The binder covered a mostly helical patch of its target, a resolvase/invertase-type recombinase catalytic domain-containing protein from Actinomycetes. The patch ran from a cluster of nonpolar side chains, past a histidine and a glutamine, to a leucine among charged neighbours.

Target sequence: MKPLIYGYMRVASDAPDDELDDIEQQMRRFAEVEGFCYATTFYECQNGSQAAFNELAEELQRTESHHVVVPSMSHISAHPILLAHMVQRLELDAAAQVVELCDVR

Starting minibinder sequence: SYSEKELKRRLKLIILTVLASRVANGKPIPFEEVLAAVRKKIEEEAGNFTPAEVEKMRENAAKAAEETLKEYPGNQ

Predicted structure:
């Protein structure tokens, strides 16, 4: 059975739907290539918000899942301390690792 | 119970939690305030650890806070 992977992305309020769909498809393709079962995408819809990230952390613990894909680490946070805190929380509370999409252009 | 390395990572998470809440307020934080908040947080979470683990975190709190702050110099 392939392990689950969750997507997480921060979306701008004015982002067009096709741009969001494209990014999600890149995360789904990453999952397929890397041998994961893509579970779902958590969308963080406000700057500075952690509401969807907290739901993701709870879902990882509930499902005993250990993998998150993001478009880049800046989607979690652009602030180094906040990024470190959020990533370490996932690692210690859910034993989860965050990976960035590869840029293969 | 946690291994020594896991306990060190747990203490670092406590320190990062203290820093993250204060970064969100946009204020630089004196080391003494960080350390006091870290010590308070250790006691608040003591039920999640054995007494020996709590004592080790108390002993290492100042050193761990200092090391963590050095990683993020813009916080001072």
């Amino acid at each position: 059975m392939k392990p689950l992977i969750y997507g997480y992305m921060r979306v701008a309020s004015d982002a067009p739907d096709d741009e969001l769909d494209d990014i999600e498809q890149q995360m789904r393709r990453f999952a397929e290539v890397e041998g994961f079962c893509y579970a779902t995408t958590f969308y963080e819809c406000q700057n500075g918000s952690q509401a969807a990230f907290n739901e993701l952390a709870e879902e990882l613990q509930r499902t005993e899942s250990h993998h998150v894909v993001v478009p880049s680490m800046s989607h979690i946070s652009a602030h180094p301390i906040l990024l470190a805190h959020m990533v370490q929380r996932l690692e210690l509370d859910a034993a989860a690792q965050v990976v960035e999409l590869c840029d293969v252009r | 119970s946690y291994s020594e390395k896991e306990l060190k990572r747990r203490l670092k998470l406590i320190i990062l939690t203290v820093l993250a809440s204060r970064v969100a307020n946009g204020k630089p934080i004196p080391f003494e305030e960080v350390l006091a908040a870290v010590r308070k947080k250790i006691e608040e979470e003591a039920g999640n650890f054995t007494p020996a683990e709590v004592e080790k975190m108390r002993e290492n709190a100042a050193k761990a806070a200092e090391e963590t702050l050095k990683e993020y110099p813009g916080n001072q």

All structures and binding effects described here were predicted by computation, not measured. The binder laid its first helix along the target from His79 to Leu92, while a loop near its C-terminus covered target Pro80, Ile81 and Ala84. The binder had 76 residues, so any higher number belongs to the target, and every substitution was in the binder.

## Step 1: Arg9→Ala

In the starting design, Arg9 formed a salt bridge with target Glu91, lay against Leu92 and made a backbone hydrogen bond to Gln88. With alanine there, the modelled interface improved, and the variant became the current lead. Ala9 kept both of the latter contacts, suggesting that the salt bridge had not repaid the cost of ordering a long, flexible side chain.

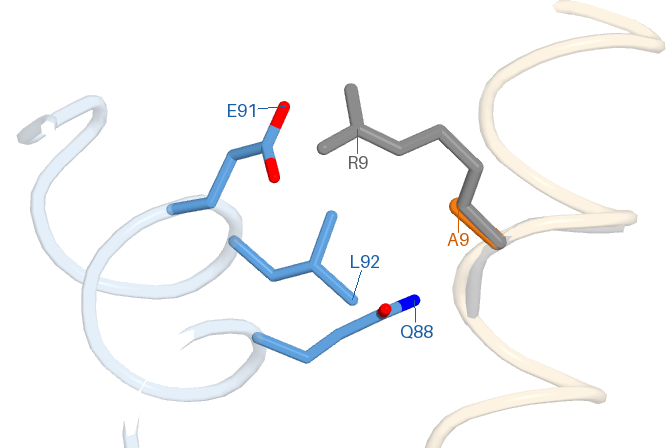
Arg9→Ala, with the old side chain in gray, the new one in orange, and target Gln88, Glu91 and Leu92 in blue. Throughout, dashed lines are the polar contacts of just the one model drawn; the discussion ignores those that don't recur across predictions.

## Step 2: Leu13→Arg

One helical turn along, Leu13 rested on target Gln88 and Leu92. Arginine made the modelled interface deteriorate sharply, and leucine stayed. The variant could not be placed reliably, probably because a charged group fitted poorly where leucine had supplied nonpolar packing.

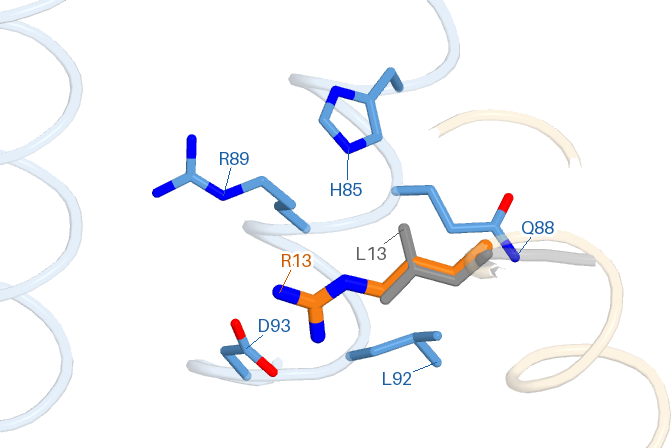
Leu13→Arg, overlaid on the earlier pose, with target Gln88, Arg89 and Leu92.

## Step 3: Tyr72→Phe

Tyr72, in the binder's C-terminal loop, covered target Pro80, Ile81 and Ala84. Removing its hydroxyl improved the modelled interface greatly, and Phe72 joined Ala9 in the current lead. The ring touched the same residues as before, so the contacts alone did not explain the gain. Plausibly, this nonpolar patch had shielded the hydroxyl from water without offering a hydrogen bond in return.

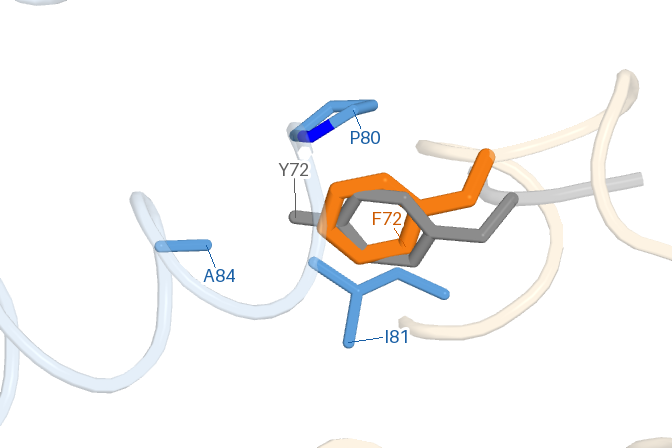
Tyr72→Phe beside target Pro80, Ile81 and Ala84.

## Step 4: Arg10→Gly/Leu16→Arg/Val23→Ile

In the current lead, Arg10 lay against target Leu92, hydrogen-bonded to its backbone and formed a salt bridge with Asp93. Leu16 contacted Ala84, His85 and Gln88, while Val23 met His79, Ile81 and Leu82. The modelled interface deteriorated severely, leaving no dependable pose. Glycine's weak helix propensity, the loss of Arg10's side chain and a charge at position 16 could all have contributed.

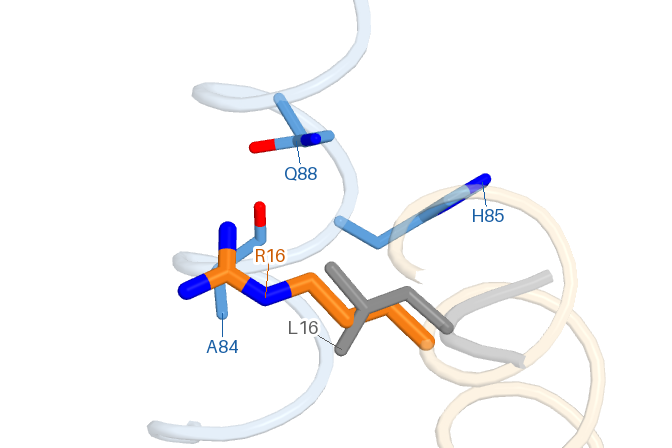
Leu16→Arg, superposed on the earlier pose, with target Ala84, His85 and Gln88.

## Step 5: Pro28→Lys/Ala52→Glu/Phe72→Tyr

Neither Pro28, in a binder loop, nor Ala52, in its third helix, touched the target consistently; Phe72 sat on Pro80, Ile81 and Ala84. A large deterioration of the modelled interface followed. Tyr72 held Pro80 and Ile81 but lost Ala84. This agreed with step 3, although the two other substitutions may also have affected the fold.

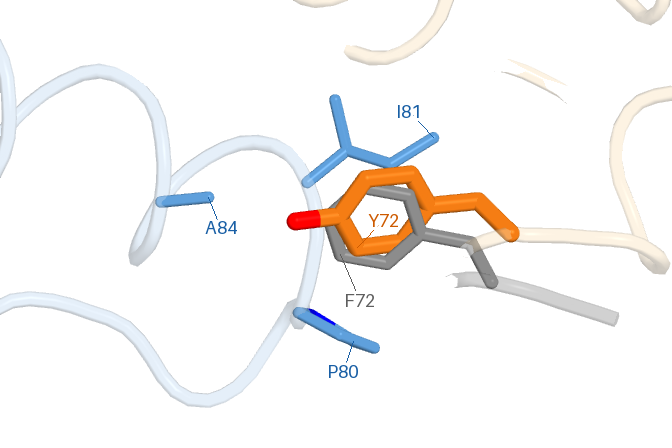
Phe72→Tyr next to target Pro80, Ile81 and Ala84.

## Step 6: Leu13→Val/Leu16→Ala/Leu19→Val

Three first-helix leucines were shortened: Leu13 on target Gln88, Arg89 and Leu92, Leu16 on Ala84, His85 and Gln88, and Leu19, which grazed Ile81. The modelled interface deteriorated markedly, and the binder's position became uncertain. The smaller side chains presumably left gaps between the helices, though their separate effects were unresolved.

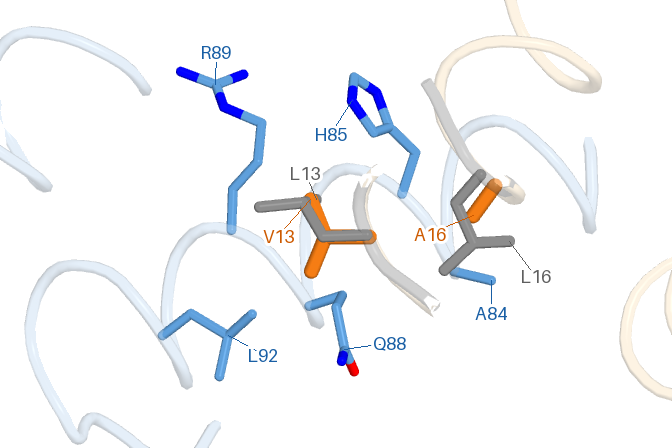
Leu13→Val/Leu16→Ala, overlaid on the earlier pose, with target Ala84, His85, Gln88, Arg89 and Leu92.

## Step 7: Arg10→Ala

This substitution trimmed the arginine that engaged target Leu92 and Asp93. On its own, it made the modelled interface deteriorate steeply, and no reliable pose emerged. Unlike its neighbour Arg9, Arg10 appeared to be an anchor, perhaps because its guanidinium group could engage both the target backbone and an acidic side chain.

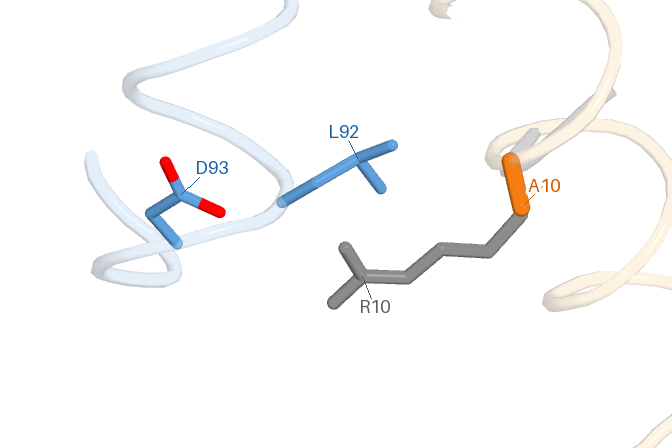
Arg10→Ala, set onto the earlier pose, with target Leu92 and Asp93.

## Step 8: Arg10→Lys/Ile29→Met/Phe72→Ile

Arg10 held target Leu92 and Asp93, the binder's loop residue Ile29 brushed Ile81, and Phe72 spanned Pro80, Ile81 and Ala84. The modelled interface deteriorated. Lys10 scarcely reached Leu92 and made neither polar bond, Ile72 lost Ala84, and binder Asn75 left Ile81. New packing of Met29 on Ile81 and binder Lys12 on Gln88 apparently could not compensate.

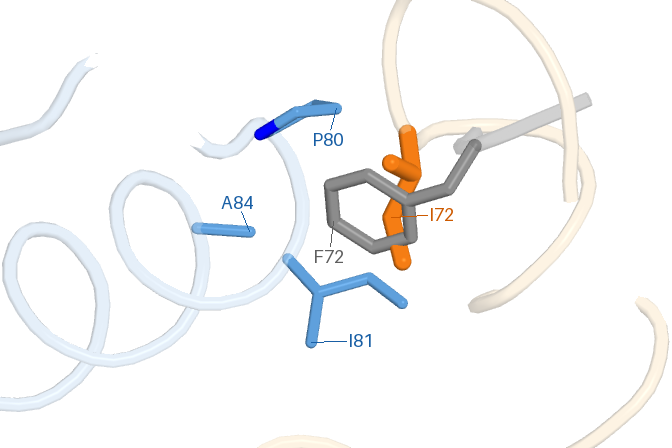
Phe72→Ile, with the old binder overlaid on the new pose, beside target Pro80, Ile81 and Ala84.

## Step 9: Leu16→Ser/Ala20→Tyr/Phe72→Lys

Leu16 and Ala20 both lay against target His85, with Leu16 also reaching Ala84 and Gln88, and Phe72 covered the patch around Ile81. Here the modelled interface deteriorated badly, with no trustworthy placement. Possible causes were polar groups at two nonpolar positions and a bulky ring where a methyl had fitted.

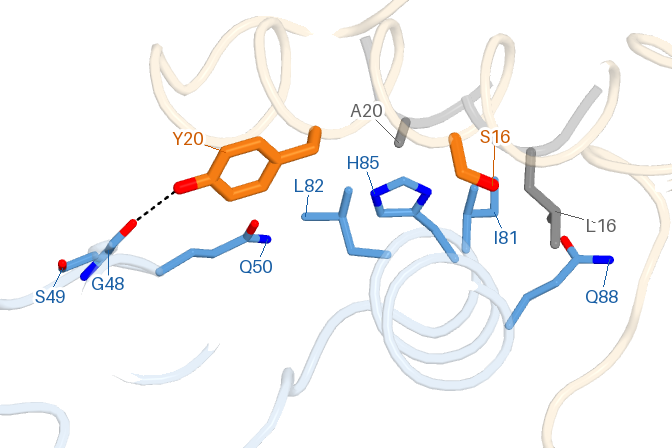
Leu16→Ser/Ala20→Tyr near target Ile81, Leu82, His85 and Gln88.

## Step 10: Leu16→His/Phe72→Trp/Asn75→Gln

Leu16 faced target Ala84, His85 and Gln88; in the loop, Phe72 met Pro80, Ile81 and Ala84, and Asn75 touched Ile81. The combination caused a severe deterioration of the modelled interface and left the pose unsettled. Histidine may have been too polar or tryptophan too large, but neither was tested alone.

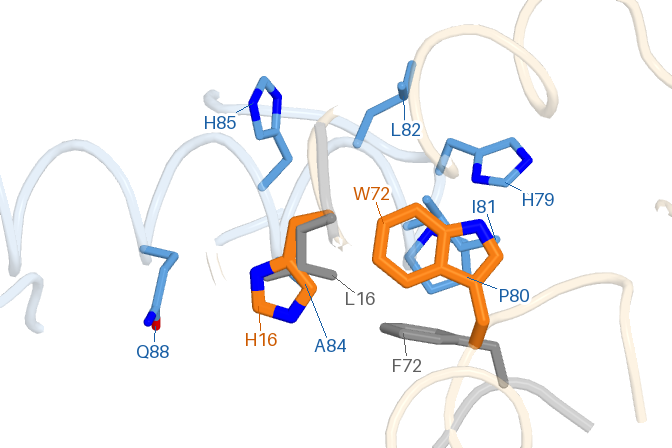
Leu16→His/Phe72→Trp, superposed on the earlier pose, with target Pro80, Ile81, Ala84, His85 and Gln88.

## Step 11: Ala9→His/Leu16→Asn/Thr17→Leu

Ala9 touched target Leu92 and made a backbone hydrogen bond to Gln88, Leu16 sat among Ala84, His85 and Gln88, and Thr17 hydrogen-bonded to His85. The modelled interface deteriorated greatly, and new contacts could not be assigned. The chemistry facing His85 had been reversed, which may have mattered: a nonpolar residue became polar, and a hydrogen-bonding one became nonpolar.

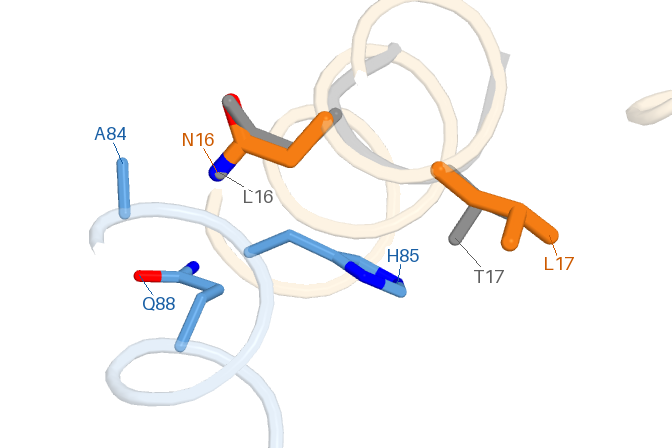
Leu16→Asn/Thr17→Leu, overlaid on the earlier pose, with target Ala84, His85 and Gln88.

## Step 12: Leu13→Phe/Pro73→Ala/Gly74→Ala

Leu13 nestled among target Gln88, Arg89 and Leu92, whereas binder loop residues Pro73 and Gly74 made no lasting target contact. The modelled interface deteriorated sharply. The binder shifted, bringing Phe13 onto His85 and Arg89, while Ala9 lost Leu92 and Arg10 lost its salt bridge to Asp93. The ring may have levered the helix aside, though replacing proline and glycine could also have reshaped the loop.

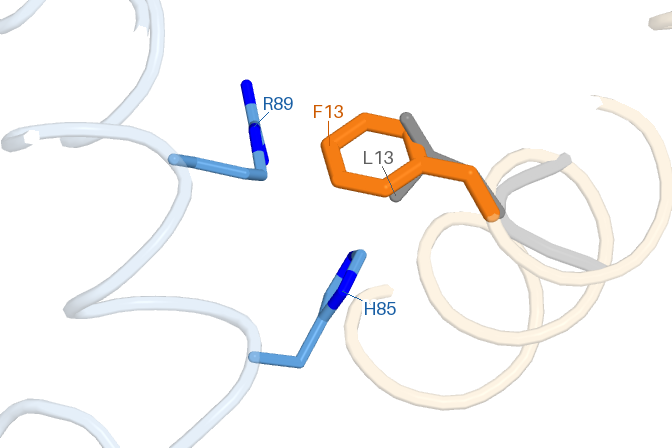
Leu13→Phe, with the old binder superposed on the new pose, beside target His85 and Arg89.

## Step 13: Lys12→Tyr/Leu13→Arg/Phe72→Met

Lys12 skimmed target Gln88, Leu13 contacted Gln88, Arg89 and Leu92, and Phe72 lay over Pro80, Ile81 and Ala84. The result was a heavy deterioration of the modelled interface, without a credible pose. Given step 2, Arg13 could have been enough, perhaps partly through repulsion from target Arg89.

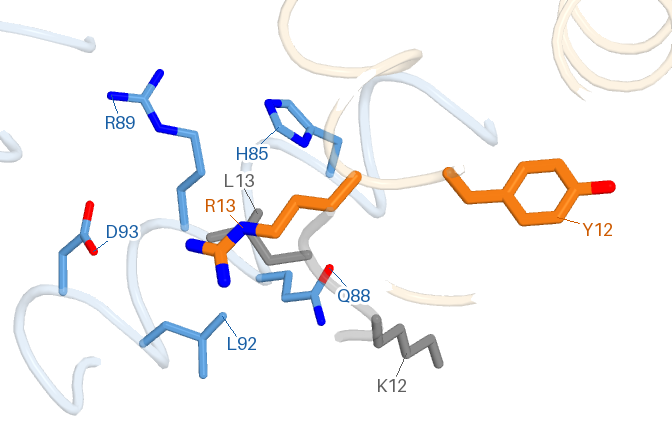
Lys12→Tyr/Leu13→Arg with target Gln88, Arg89 and Leu92.

## Step 14: Lys12→Arg/Ala24→Met/Asn75→Phe

These positions bordered the interface: Lys12 only just reached target Gln88, Ala24 on the first helix had no regular partner, and Asn75 touched Ile81. The modelled interface improved, and all three substitutions entered the current lead. Arg12 lay against Gln88 and hydrogen-bonded to it, Met24 reached Leu82, and Phe75 spread over His79, Pro80 and Ile81. Each added a chemically suitable contact, polar at the glutamine and largely nonpolar elsewhere, so the gain may have been shared.

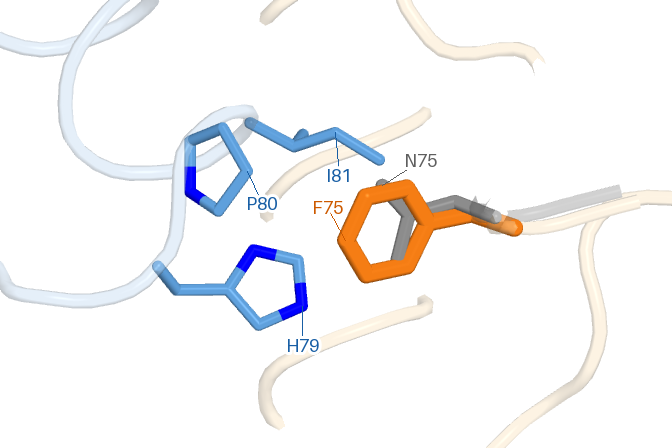
Asn75→Phe beside target His79, Pro80 and Ile81.

## Step 15: Ala9→Leu/Ile29→Phe/Phe72→Arg

Ala9 rested on target Leu92, Ile29 lightly touched Ile81, and Phe72 covered Pro80, Ile81 and Ala84. Against the current lead, the modelled interface deteriorated strongly. Leu9 kept Leu92 and Phe29 settled on Ile81, but Arg72 retained only a glancing contact with Ala84. Losing the ring from that nonpolar patch seemed the likeliest cause.

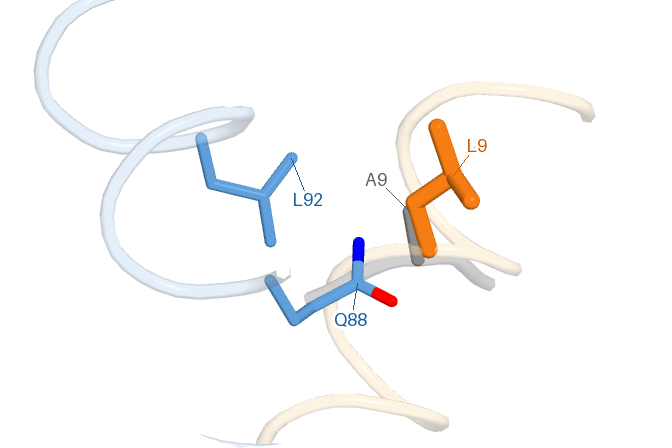
Ala9→Leu near target Gln88 and Leu92.

## Step 16: Ala9→Lys

A positive charge returned to position 9, where alanine touched target Leu92. The modelled interface was essentially unchanged, and the current lead kept alanine. Lys9 preserved the Leu92 contact and formed a salt bridge with Glu91, but Arg10 lost its bridge to Asp93 and Arg12 its packing on Gln88. These effects may have cancelled; as in step 1, pairing with Glu91 brought no net benefit.

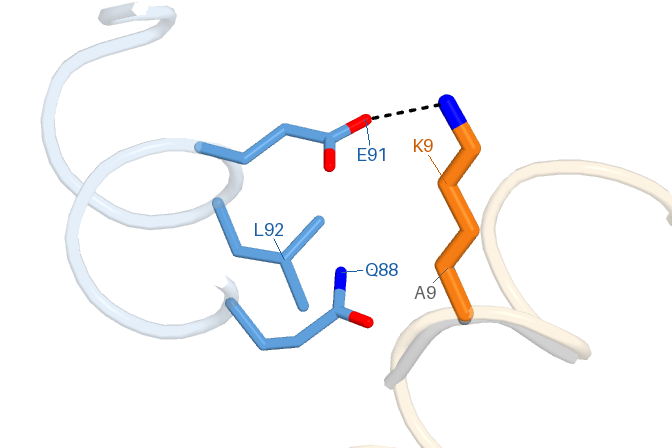
Ala9→Lys with target Gln88, Glu91 and Leu92.

## Step 17: Leu13→Arg/Met24→Ile/Phe72→Tyr

Leu13 met target Gln88, Arg89 and Leu92, Met24 lay on Leu82, and Phe72 occupied the patch around Ile81. With all three replaced, the modelled interface deteriorated drastically and no pose was convincing. Arg13 and Tyr72 had each compared poorly before, so little could be inferred about Ile24.

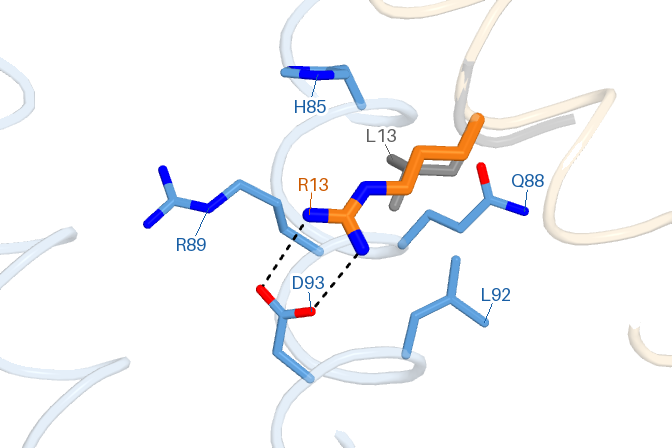
Leu13→Arg among target His85, Gln88, Arg89, Leu92 and Asp93.

## Step 18: Ala20→Met

Ala20 presented just a methyl group to target His85. Lengthening it produced a large deterioration of the modelled interface. Met20 touched Leu82 and His85, Leu13 gained His85, and binder Leu19 closed on Ile81. However, Arg10 lost both polar bonds and came near the like-charged Arg89, and Arg12 lost its packing on Gln88. The extra bulk probably acted as a wedge, adding local contact at the expense of the anchor farther along the helix.

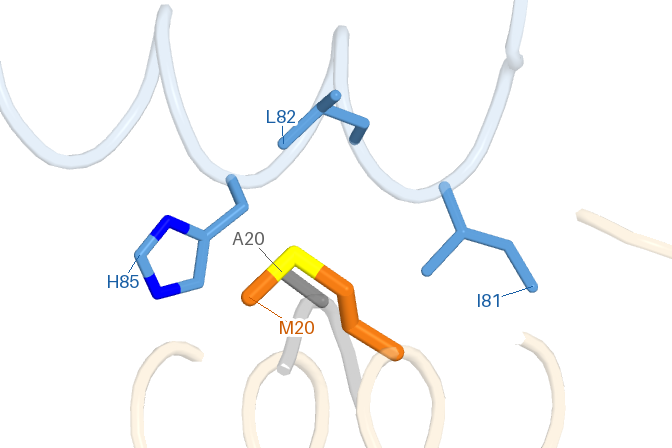
Ala20→Met beside target Ile81, Leu82 and His85.

## Step 19: Phe72→Leu

The ring over target Pro80, Ile81 and Ala84 was exchanged for a smaller, aliphatic side chain. The modelled interface deteriorated, so phenylalanine remained. Leu72 reached only Ile81, and binder Phe75 lost Pro80. Being nonpolar was apparently not sufficient here, as the ring's breadth also seemed to help cover the patch.

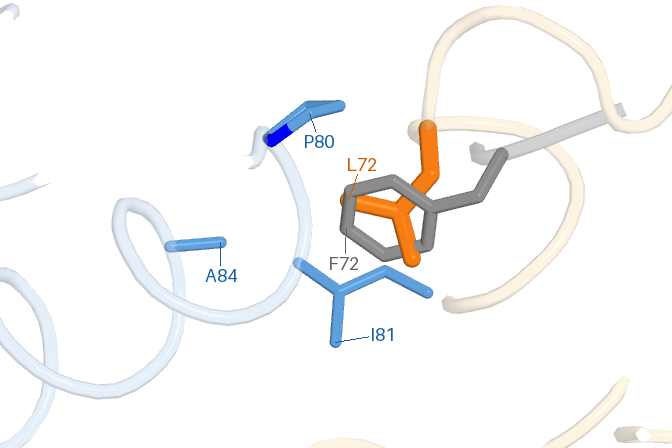
Phe72→Leu against target Pro80, Ile81 and Ala84.

## What the predictions favored

The best design was the one from step 14, carrying Arg9→Ala/Lys12→Arg/Ala24→Met/Tyr72→Phe/Asn75→Phe. Its modelled interface was greatly improved over the start and was predicted with confidence.

Final sequence: SYSEKELKARLRLIILTVLASRVMNGKPIPFEEVLAAVRKKIEEEAGNFTPAEVEKMRENAAKAAEETLKEFPGFQ

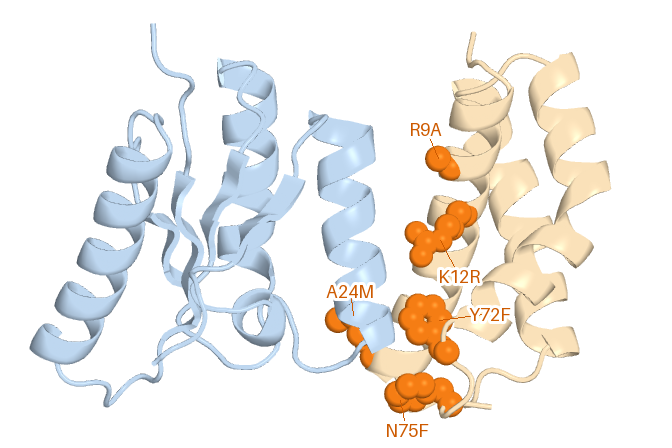
The whole final complex, with the target in pale blue, the binder in pale orange, and side chains that differ from the start as orange spheres.

Along the binder's first helix, the predictions favored arginine at position 10 to engage target Leu92 and Asp93, leucine at 13 against Gln88, Arg89 and Leu92, and a small residue at 20 opposite His85. Leu16, the hydrogen-bonding Thr17 and Val23 completed this face, though they were only ever replaced alongside other residues. Alanine sufficed at position 9.

Over target Pro80, Ile81 and Ala84, the preferred residue was phenylalanine at binder position 72, broad and without a hydroxyl. At the rim, Arg12, Met24 and Phe75 were favored as a group, supplying a hydrogen bond to target Gln88 and nonpolar cover from His79 to Leu82.

The predictions argued against arginine at 13, trimming Arg10, bulk at 20, and a more polar or smaller residue at 72; less directly, they disfavored small or polar residues at 16. Added contacts brought no predicted advantage in variants where Arg10 lost its hold on target Asp93.